Q: The target is a MoaD/ThiS family protein from a Candidatus Bathyarchaeota archaeon. Its site mixes exposed hydrophobic strands with charged side chains and glycine-rich loops, so a binder must cover a greasy surface without stranding polar groups. The starting design is a helical minibinder of 68 residues.

Target: MKVRVKFVGELRKKYDLTDTWLILSDNATVEDVLTRIKNEHGVNVNLEDKSITVLVNGRRLEFIGGSKAKLKDLDEIVIMPIIAGGL

Starting binder: MRTIKELEALLFELNIEFFKQMEALYEEYSKKGSSMSPEEYRRISQAMASAFEKEYDELDDELEAAKQ

A model of the two together, with the target as the first chain:
């Protein structure tokens, strides 16, 4: 399957990686994507980092089952900063 | 040029409205009797996310400029 990874806001510049496509196995998870961008692009996304959030098709990772959530063909994963204006 | 504080407030409000809209879309998609296919849900959700990302990046670029 093919999935898209995008970085938003300041993270576009921090990682020098804005938008890329990954070819993955049919059983790939969000965790597999994060491992892949670490190995291929040197980008280390830490899911315990309270300053960032991960979206799959605009839904936060926590609402779709966490890092082990399975992906579907043409899904878009977005990594973005959390804006600290209350919640 | 808007101030740092104004831009941070705009980004915060943009995020709140976006997540509210995305959850509303998911509720419509996931309810019993929904006519929205999984592929249609994916396309609509990605279009909404793309519009949000563009507006987010424009505000964030302005915020970074204001900090310099």
């Amino acid at each position: 399957m093919k999935v898209r990874v995008k970085f938003v806001g300041e993270l576009r510049k921090k990682y020098d990686l804005t938008d890329t496509w990954l070819i993955l196995s049919d059983n790939a998870t969000v965790e597999d994507v994060l491992t892949r961008i670490k190995n291929e692009h040197g980008v280390n996304v830490n899911l315990e980092d309270k300053s960032i959030t991960v979206l799959v098709n605009g839904r936060r990772l926590e609402f779709i089952g966490g890092s082990k959530a399975k992906l579907k063909d043409l899904d878009e994963i977005v990594i973005m900063p959390i804006i600290a204006g209350g919640l | 040029m808007r101030t740092i504080k104004e831009l941070e407030a705009l980004l915060f409000e943009l995020n709140i409205e976006f997540f509210k809209q995305m959850e509303a879309l998911y509720e419509e998609y996931s309810k019993k009797g929904s006519s929205m296919s999984p592929e249609e849900y994916r396309r609509i959700s990605q279009a909404m996310a793309s519009a949000f990302e563009k507006e987010y990046d424009e505000l964030d670029d302005e915020l970074e400029a204001a900090k310099q």

A: All structures and binding effects here are inferred by computation, not observed. Each design builds on the best design so far, and mutations are always in the binder.

Q: In the first helix, L11 has no steady partner and F12 rests on target I83 and G85. In the second, E64 grazes target K13. What's the verdict on L11M+F12A+E64K?

A: Neutral. Predicted binding is about unchanged, so the starting design stays. M11 meets target I83 and K64 pairs with target E10, perhaps offsetting the faint contact of A12 and a lost salt bridge between binder D61 and target K13.

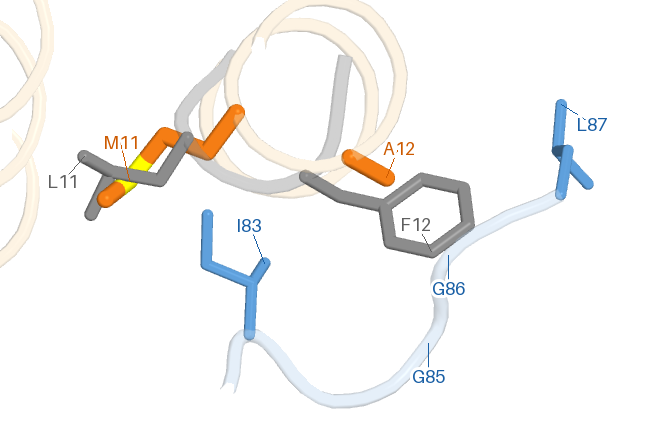
F12A and L11M near target I83, G85 and L87, with old side chains gray, new ones orange and target residues blue. These views use one predicted model apiece and draw its polar contacts as dashes; a bond that most other predictions lack is treated as absent in the text.

Q: Y26, in the first helix, lies against target R59. Tell me if Y26Q compromises binding.

A: Yes, predicted binding is badly compromised, and no reliable complex emerges. This single change suggests that the arginine needs a broad ring to lie against, which glutamine lacks.

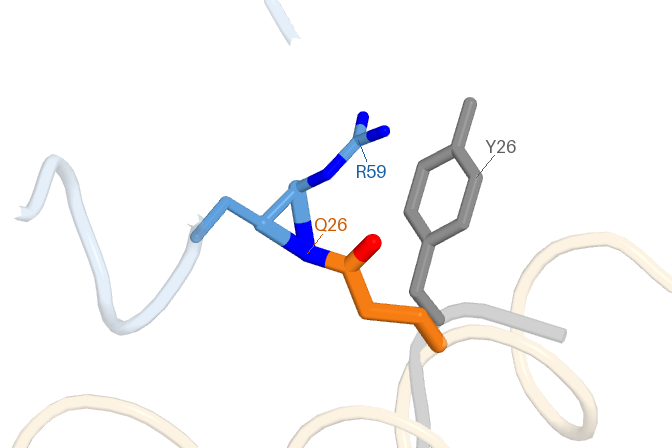
Y26Q beside target R59.

Q: F18 touches target L55. Along the second helix, E53 and D57 form salt bridges with target K6 and R12, and D60 hydrogen-bonds to the backbone of target E10. Would F18S+E53W+D57S+D60S help or hurt the interaction?

A: Hurt, severely, with no dependable placement predicted. Stripping a hydrophobic contact and several polar links together is probably too much, though no one mutation can be blamed.

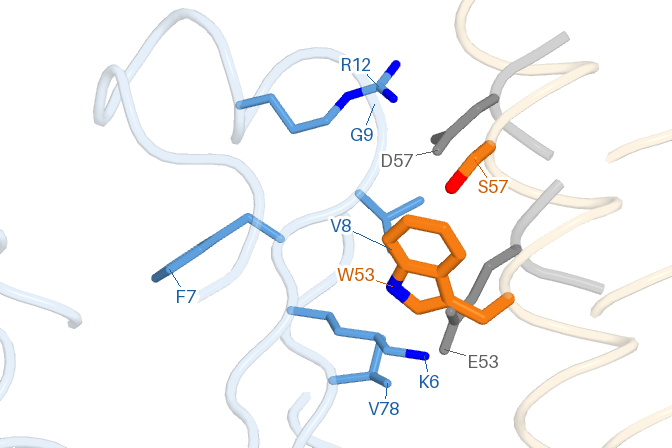
E53W and D57S near target K6, V8, G9 and R12.

Q: Y41 grazes target R59, S45 touches target N57, Q46 hydrogen-bonds to target N57 and L74, and D57 holds target G9 and R12. What's the verdict on Y41W+S45N+Q46S+D57Q?

A: Unfavourable, with far weaker predicted binding and an uncertain arrangement. Serine may be too short for the bonds Q46 makes, and glutamine too long to replace D57.

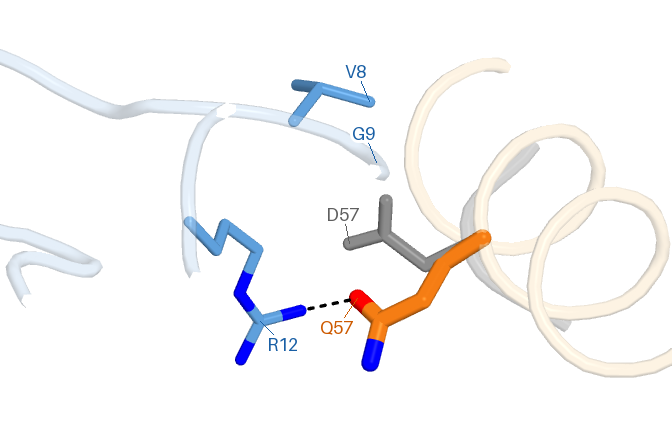
D57Q beside target V8, G9 and R12.

Q: F18 meets target L55, Y26 meets target R59, and Y56 spreads across target V8, G9, M80, P81 and I83. Does F18Q+Y26W+Y56V compromise binding?

A: Yes, heavily in the prediction, and the binder finds no clear seat. Valine probably covers too little of the tyrosine's patch, but the other aromatic replacements may contribute.

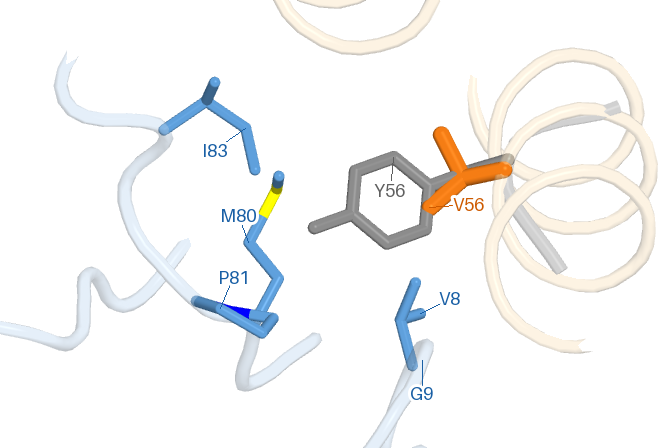
Y56V laid onto the earlier design's pose, near target V8, M80 and P81.

Q: L11 lacks a steady partner, S45 touches target N57, and E53 contacts target K6 and V8. Would L11V+S45T+E53Q help or hurt?

A: Hurt greatly, with no trustworthy complex predicted. Glutamine cannot keep the salt bridge to target K6, and branched valine and threonine suit helices less well. Either could matter.

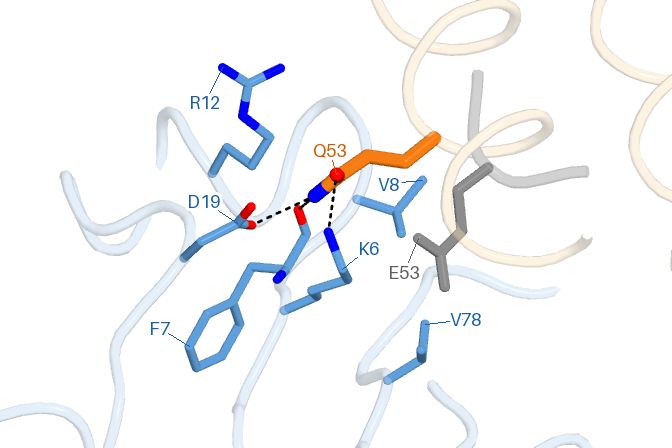
E53Q near target K6, V8 and V78.

Q: Y56, in the second helix, covers the patch around target V8, M80 and P81. What's the verdict on Y56L alone?

A: Unfavourable. Predicted binding is far weaker, and the docking is unresolved. Hydrophobicity alone seems insufficient here, since leucine lacks the ring's reach and flat face.

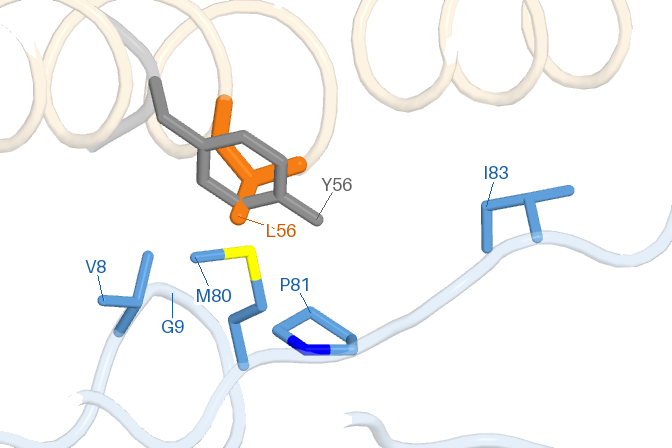
Y56L among target V8, G9, M80, P81 and I83.

Q: L11 has no steady contact, while F12, Y26 and Y56 lean on target I83, R59 and M80, respectively. Tell me if L11Y+F12L+Y26W+Y56V compromises binding.

A: Yes, predicted binding falls sharply, with no convincing fit. Losing the ring at binder position 56 is again a plausible cause, though not an isolated one.

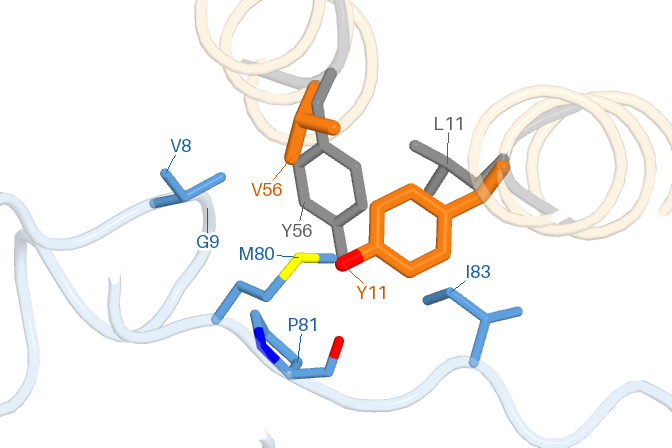
Y56V and L11Y laid onto the earlier design's pose, near target V8, M80 and I83.

Q: E8 and N15 both brush target I83, Q46 bonds to target N57 and L74, and Y56 covers the patch around target P81. Would E8K+N15Y+Q46F+Y56H help or hurt?

A: Hurt badly, and the modelled placement is unreliable. Phenylalanine cannot make glutamine's hydrogen bonds, and histidine may be too small and polar to replace tyrosine.

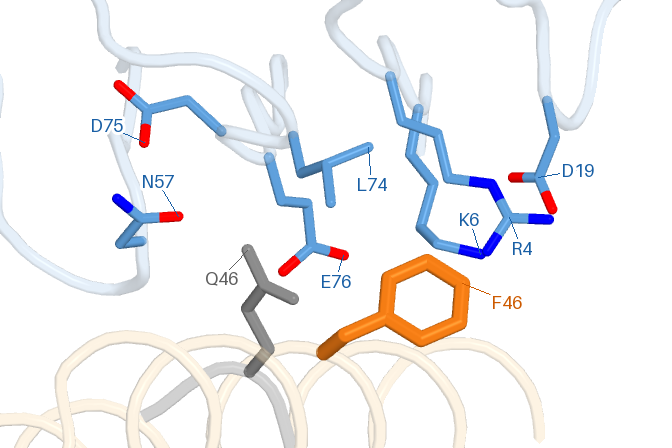
Q46F near target N57, L74 and E76.

Q: F12 touches target I83 and G85, F19 lies on target L55 and R60, and Q46 bonds to target N57 and L74. What's the verdict on F12K+F19M+Q46L?

A: Strongly unfavourable, with no settled complex predicted, so the starting design remains the best so far. The cost could come from the lost rings, the lost hydrogen bonds or both.

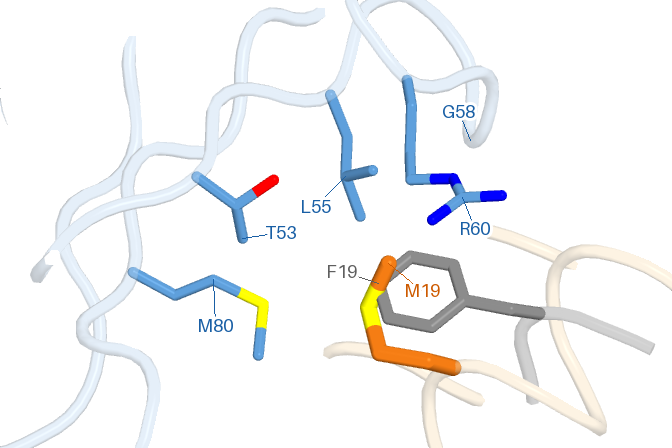
F19M near target L55, R60 and M80.

Q: F12 rests on target I83 and G85, loop residue S35 has no steady partner, R42 touches target L74, and D60 contacts target G9 and E10. Tell me if F12A+S35G+R42K+D60F compromises binding.

A: It doesn't; it strengthens predicted binding, and all four mutations carry forward. K42 forms a salt bridge with target D75 and a hydrogen bond to the backbone of target D73. F60 covers target G9 and E10, A12 still meets target I83, and G35 stays clear. Binder N15 also gains a bond to the backbone of target P81. The lysine and the new ring are plausible contributors, but their effects aren't separated here.

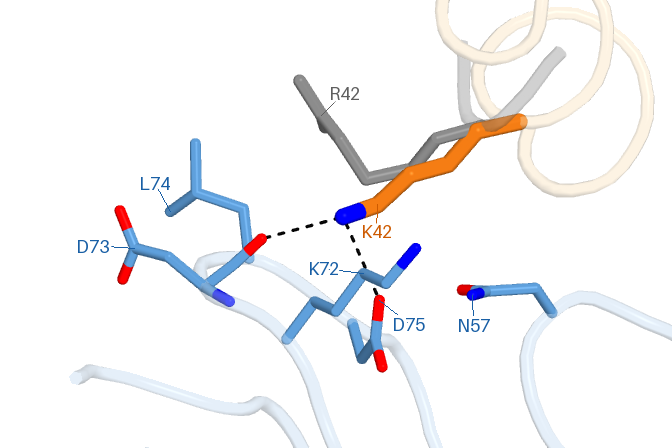
R42K beside target N57, D73, L74 and D75.

Q: E8 and A49 now lack steady contacts, while N15 bonds to target P81 and touches target I83. Would E8N+N15I+A49T help or hurt the interaction?

A: Help, by prediction, making this the best design so far. I15 nestles against target M80, I82 and A84, T49 reaches target V78, and N8 skims target A84 and G85. Broader nonpolar coverage may explain the combined gain.

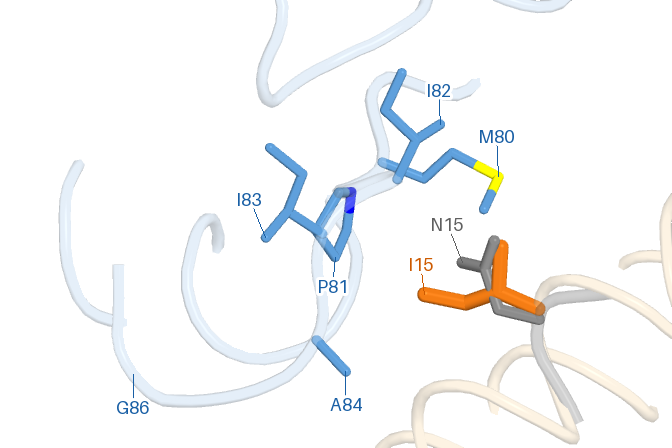
N15I among target M80, P81, I82 and A84.

Q: K67, near the binder's end, has no steady target contact. What's the verdict on K67R?

A: Neutral. Computed binding is about the same, and the mutation isn't kept. R67 only grazes target G85, so it is probably too peripheral to matter.

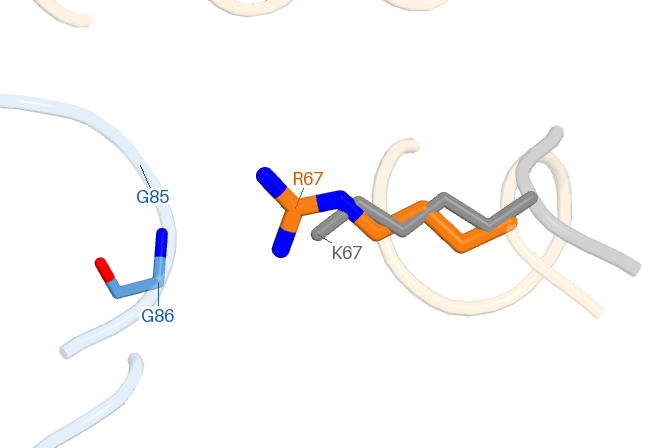
K67R near target G85 and G86.

Q: K42 bonds to target D73 and D75, F52 touches target M80, and Y56 now also hydrogen-bonds to target E10. Does K42R+F52I+Y56F compromise binding?

A: Yes, predicted binding is weaker. R42 merely leans on target L74, I52 has no steady contact, and F56 covers the patch without the hydrogen bond. Any of these losses could contribute.

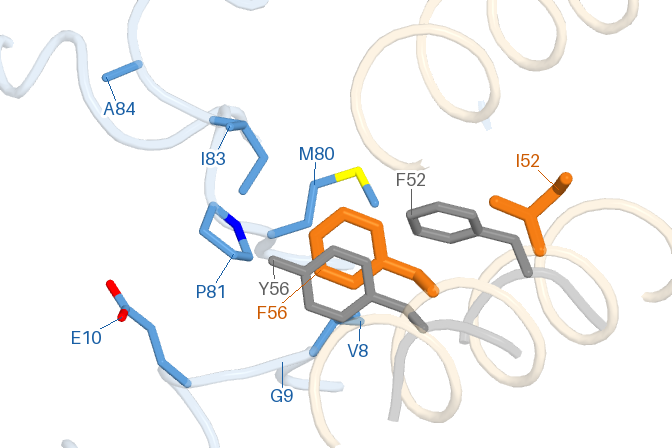
Y56F and F52I near target V8, E10, M80 and P81.

Q: N8 skims target A84 and G85, M48 has no steady partner, T49 touches target V78, and F60 covers target G9, E10 and K13. Would N8E+M48L+T49A+F60T help or hurt?

A: Hurt, by a large predicted margin. E8, L48 and A49 make no steady contact, and T60 retains only target G9. Shrinking binder positions 49 and 60 probably uncovers useful surface.

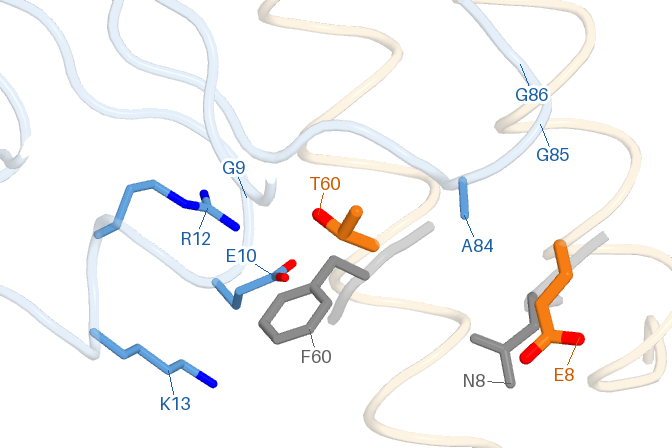
F60T and N8E near target G9, E10, K13, A84 and G85.

Q: I15 sits against target M80, I82 and A84. What's the verdict on I15Q?

A: Neutral. Expected binding is about unchanged, and isoleucine stays. Q15 hydrogen-bonds to the backbone of target P81 and I83, which may compensate for lost packing, including that of binder F18 and F19 against target M80.

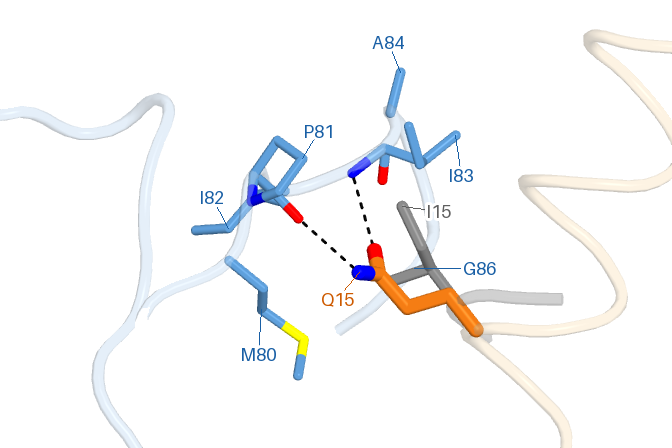
I15Q near target M80, P81, I82 and I83.

Q: K42 pairs with target D75, S50 hydrogen-bonds to target K6, and D57 holds target G9 and R12. Tell me if K42E+S50P+D57L compromises binding.

A: Yes, drastically, with no credible complex predicted. Each change is suspect: glutamate would face an acidic partner, proline tends to break helices, and leucine's side chain cannot hydrogen-bond.

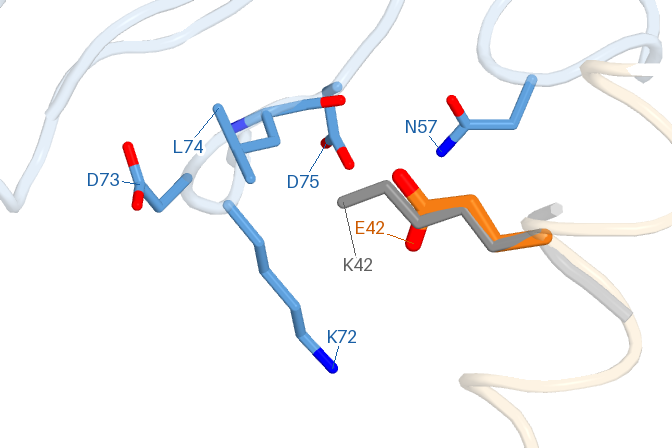
K42E laid onto the earlier design's pose, near target N57, D73 and D75.

Q: F60 lies across target G9, E10 and K13. Would F60I alone help or hurt?

A: Hurt. Predicted binding weakens, and I60 scarcely reaches target E10. Binder D57 also loses its bond to target G9. A flat ring seems to cover this glycine-containing surface better than a short, branched side chain.

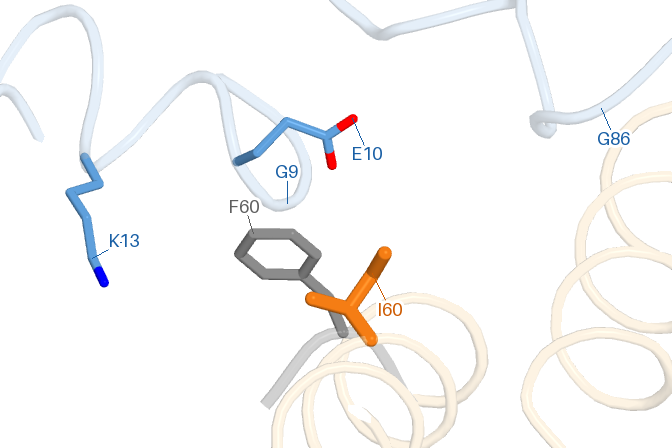
F60I beside target G9, E10 and K13.

Q: D57 hydrogen-bonds to the backbone of target G9 and forms a salt bridge with target R12. What's the verdict on D57N?

A: Favourable: predicted binding improves, and the mutation is kept. Binder N57 preserves the backbone bond and hydrogen-bonds to target R12. The contacts alone don't explain the gain, though a neutral amide may cost less to bury than a charge.

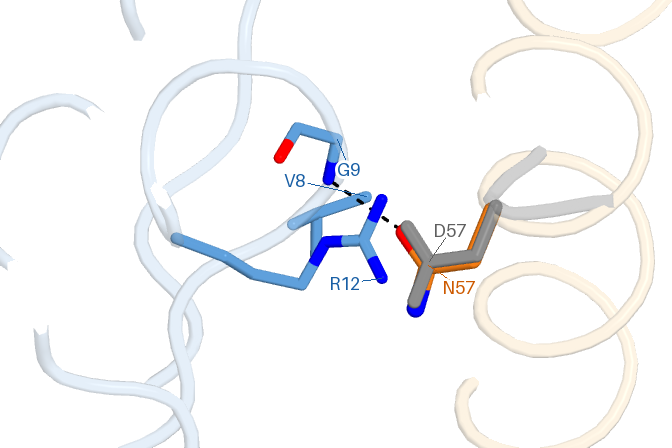
D57N beside target V8, G9 and R12.

Q: Which design is best overall?

A: The one carrying E8N+F12A+N15I+S35G+R42K+A49T+D57N+D60F. It is predicted to bind far better than the start, with a confidently modelled interface.

Final binder: MRTIKELNALLAELIIEFFKQMEALYEEYSKKGSGMSPEEYKRISQAMTSAFEKEYNELFDELEAAKQ

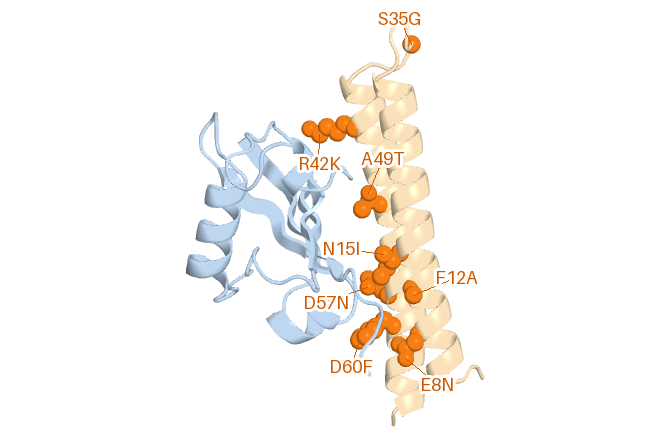
The final complex, with the target pale blue, the binder pale orange and side chains that differ from the start as orange spheres.

Q: So what does this target want from a binder?

A: The predictions favor aromatic rings at binder positions 26, 56 and 60, where single nonaromatic replacements all do harm. Y26 lies on target R59, Y56 on target V8, G9 and P81, and F60 on target G9 and E10. Binder F18, F19, T49 and F52 cover the strand surface of target L55, V78 and M80, though none is varied alone. Binder position 15 accepts either isoleucine for packing or glutamine for backbone hydrogen bonds, and position 12 can be small.

Around that core, the favored design has closely matched polar partners: K42 for target D73 and D75, Q46 for target N57 and L74, and E53 for target K6, all supported only by combined changes. At binder position 57, asparagine is favored over aspartate for target G9 and R12. The predictions argue against shrinking the key rings or removing several polar links at once and, less directly, against an acid facing target D75 or a proline within the second helix.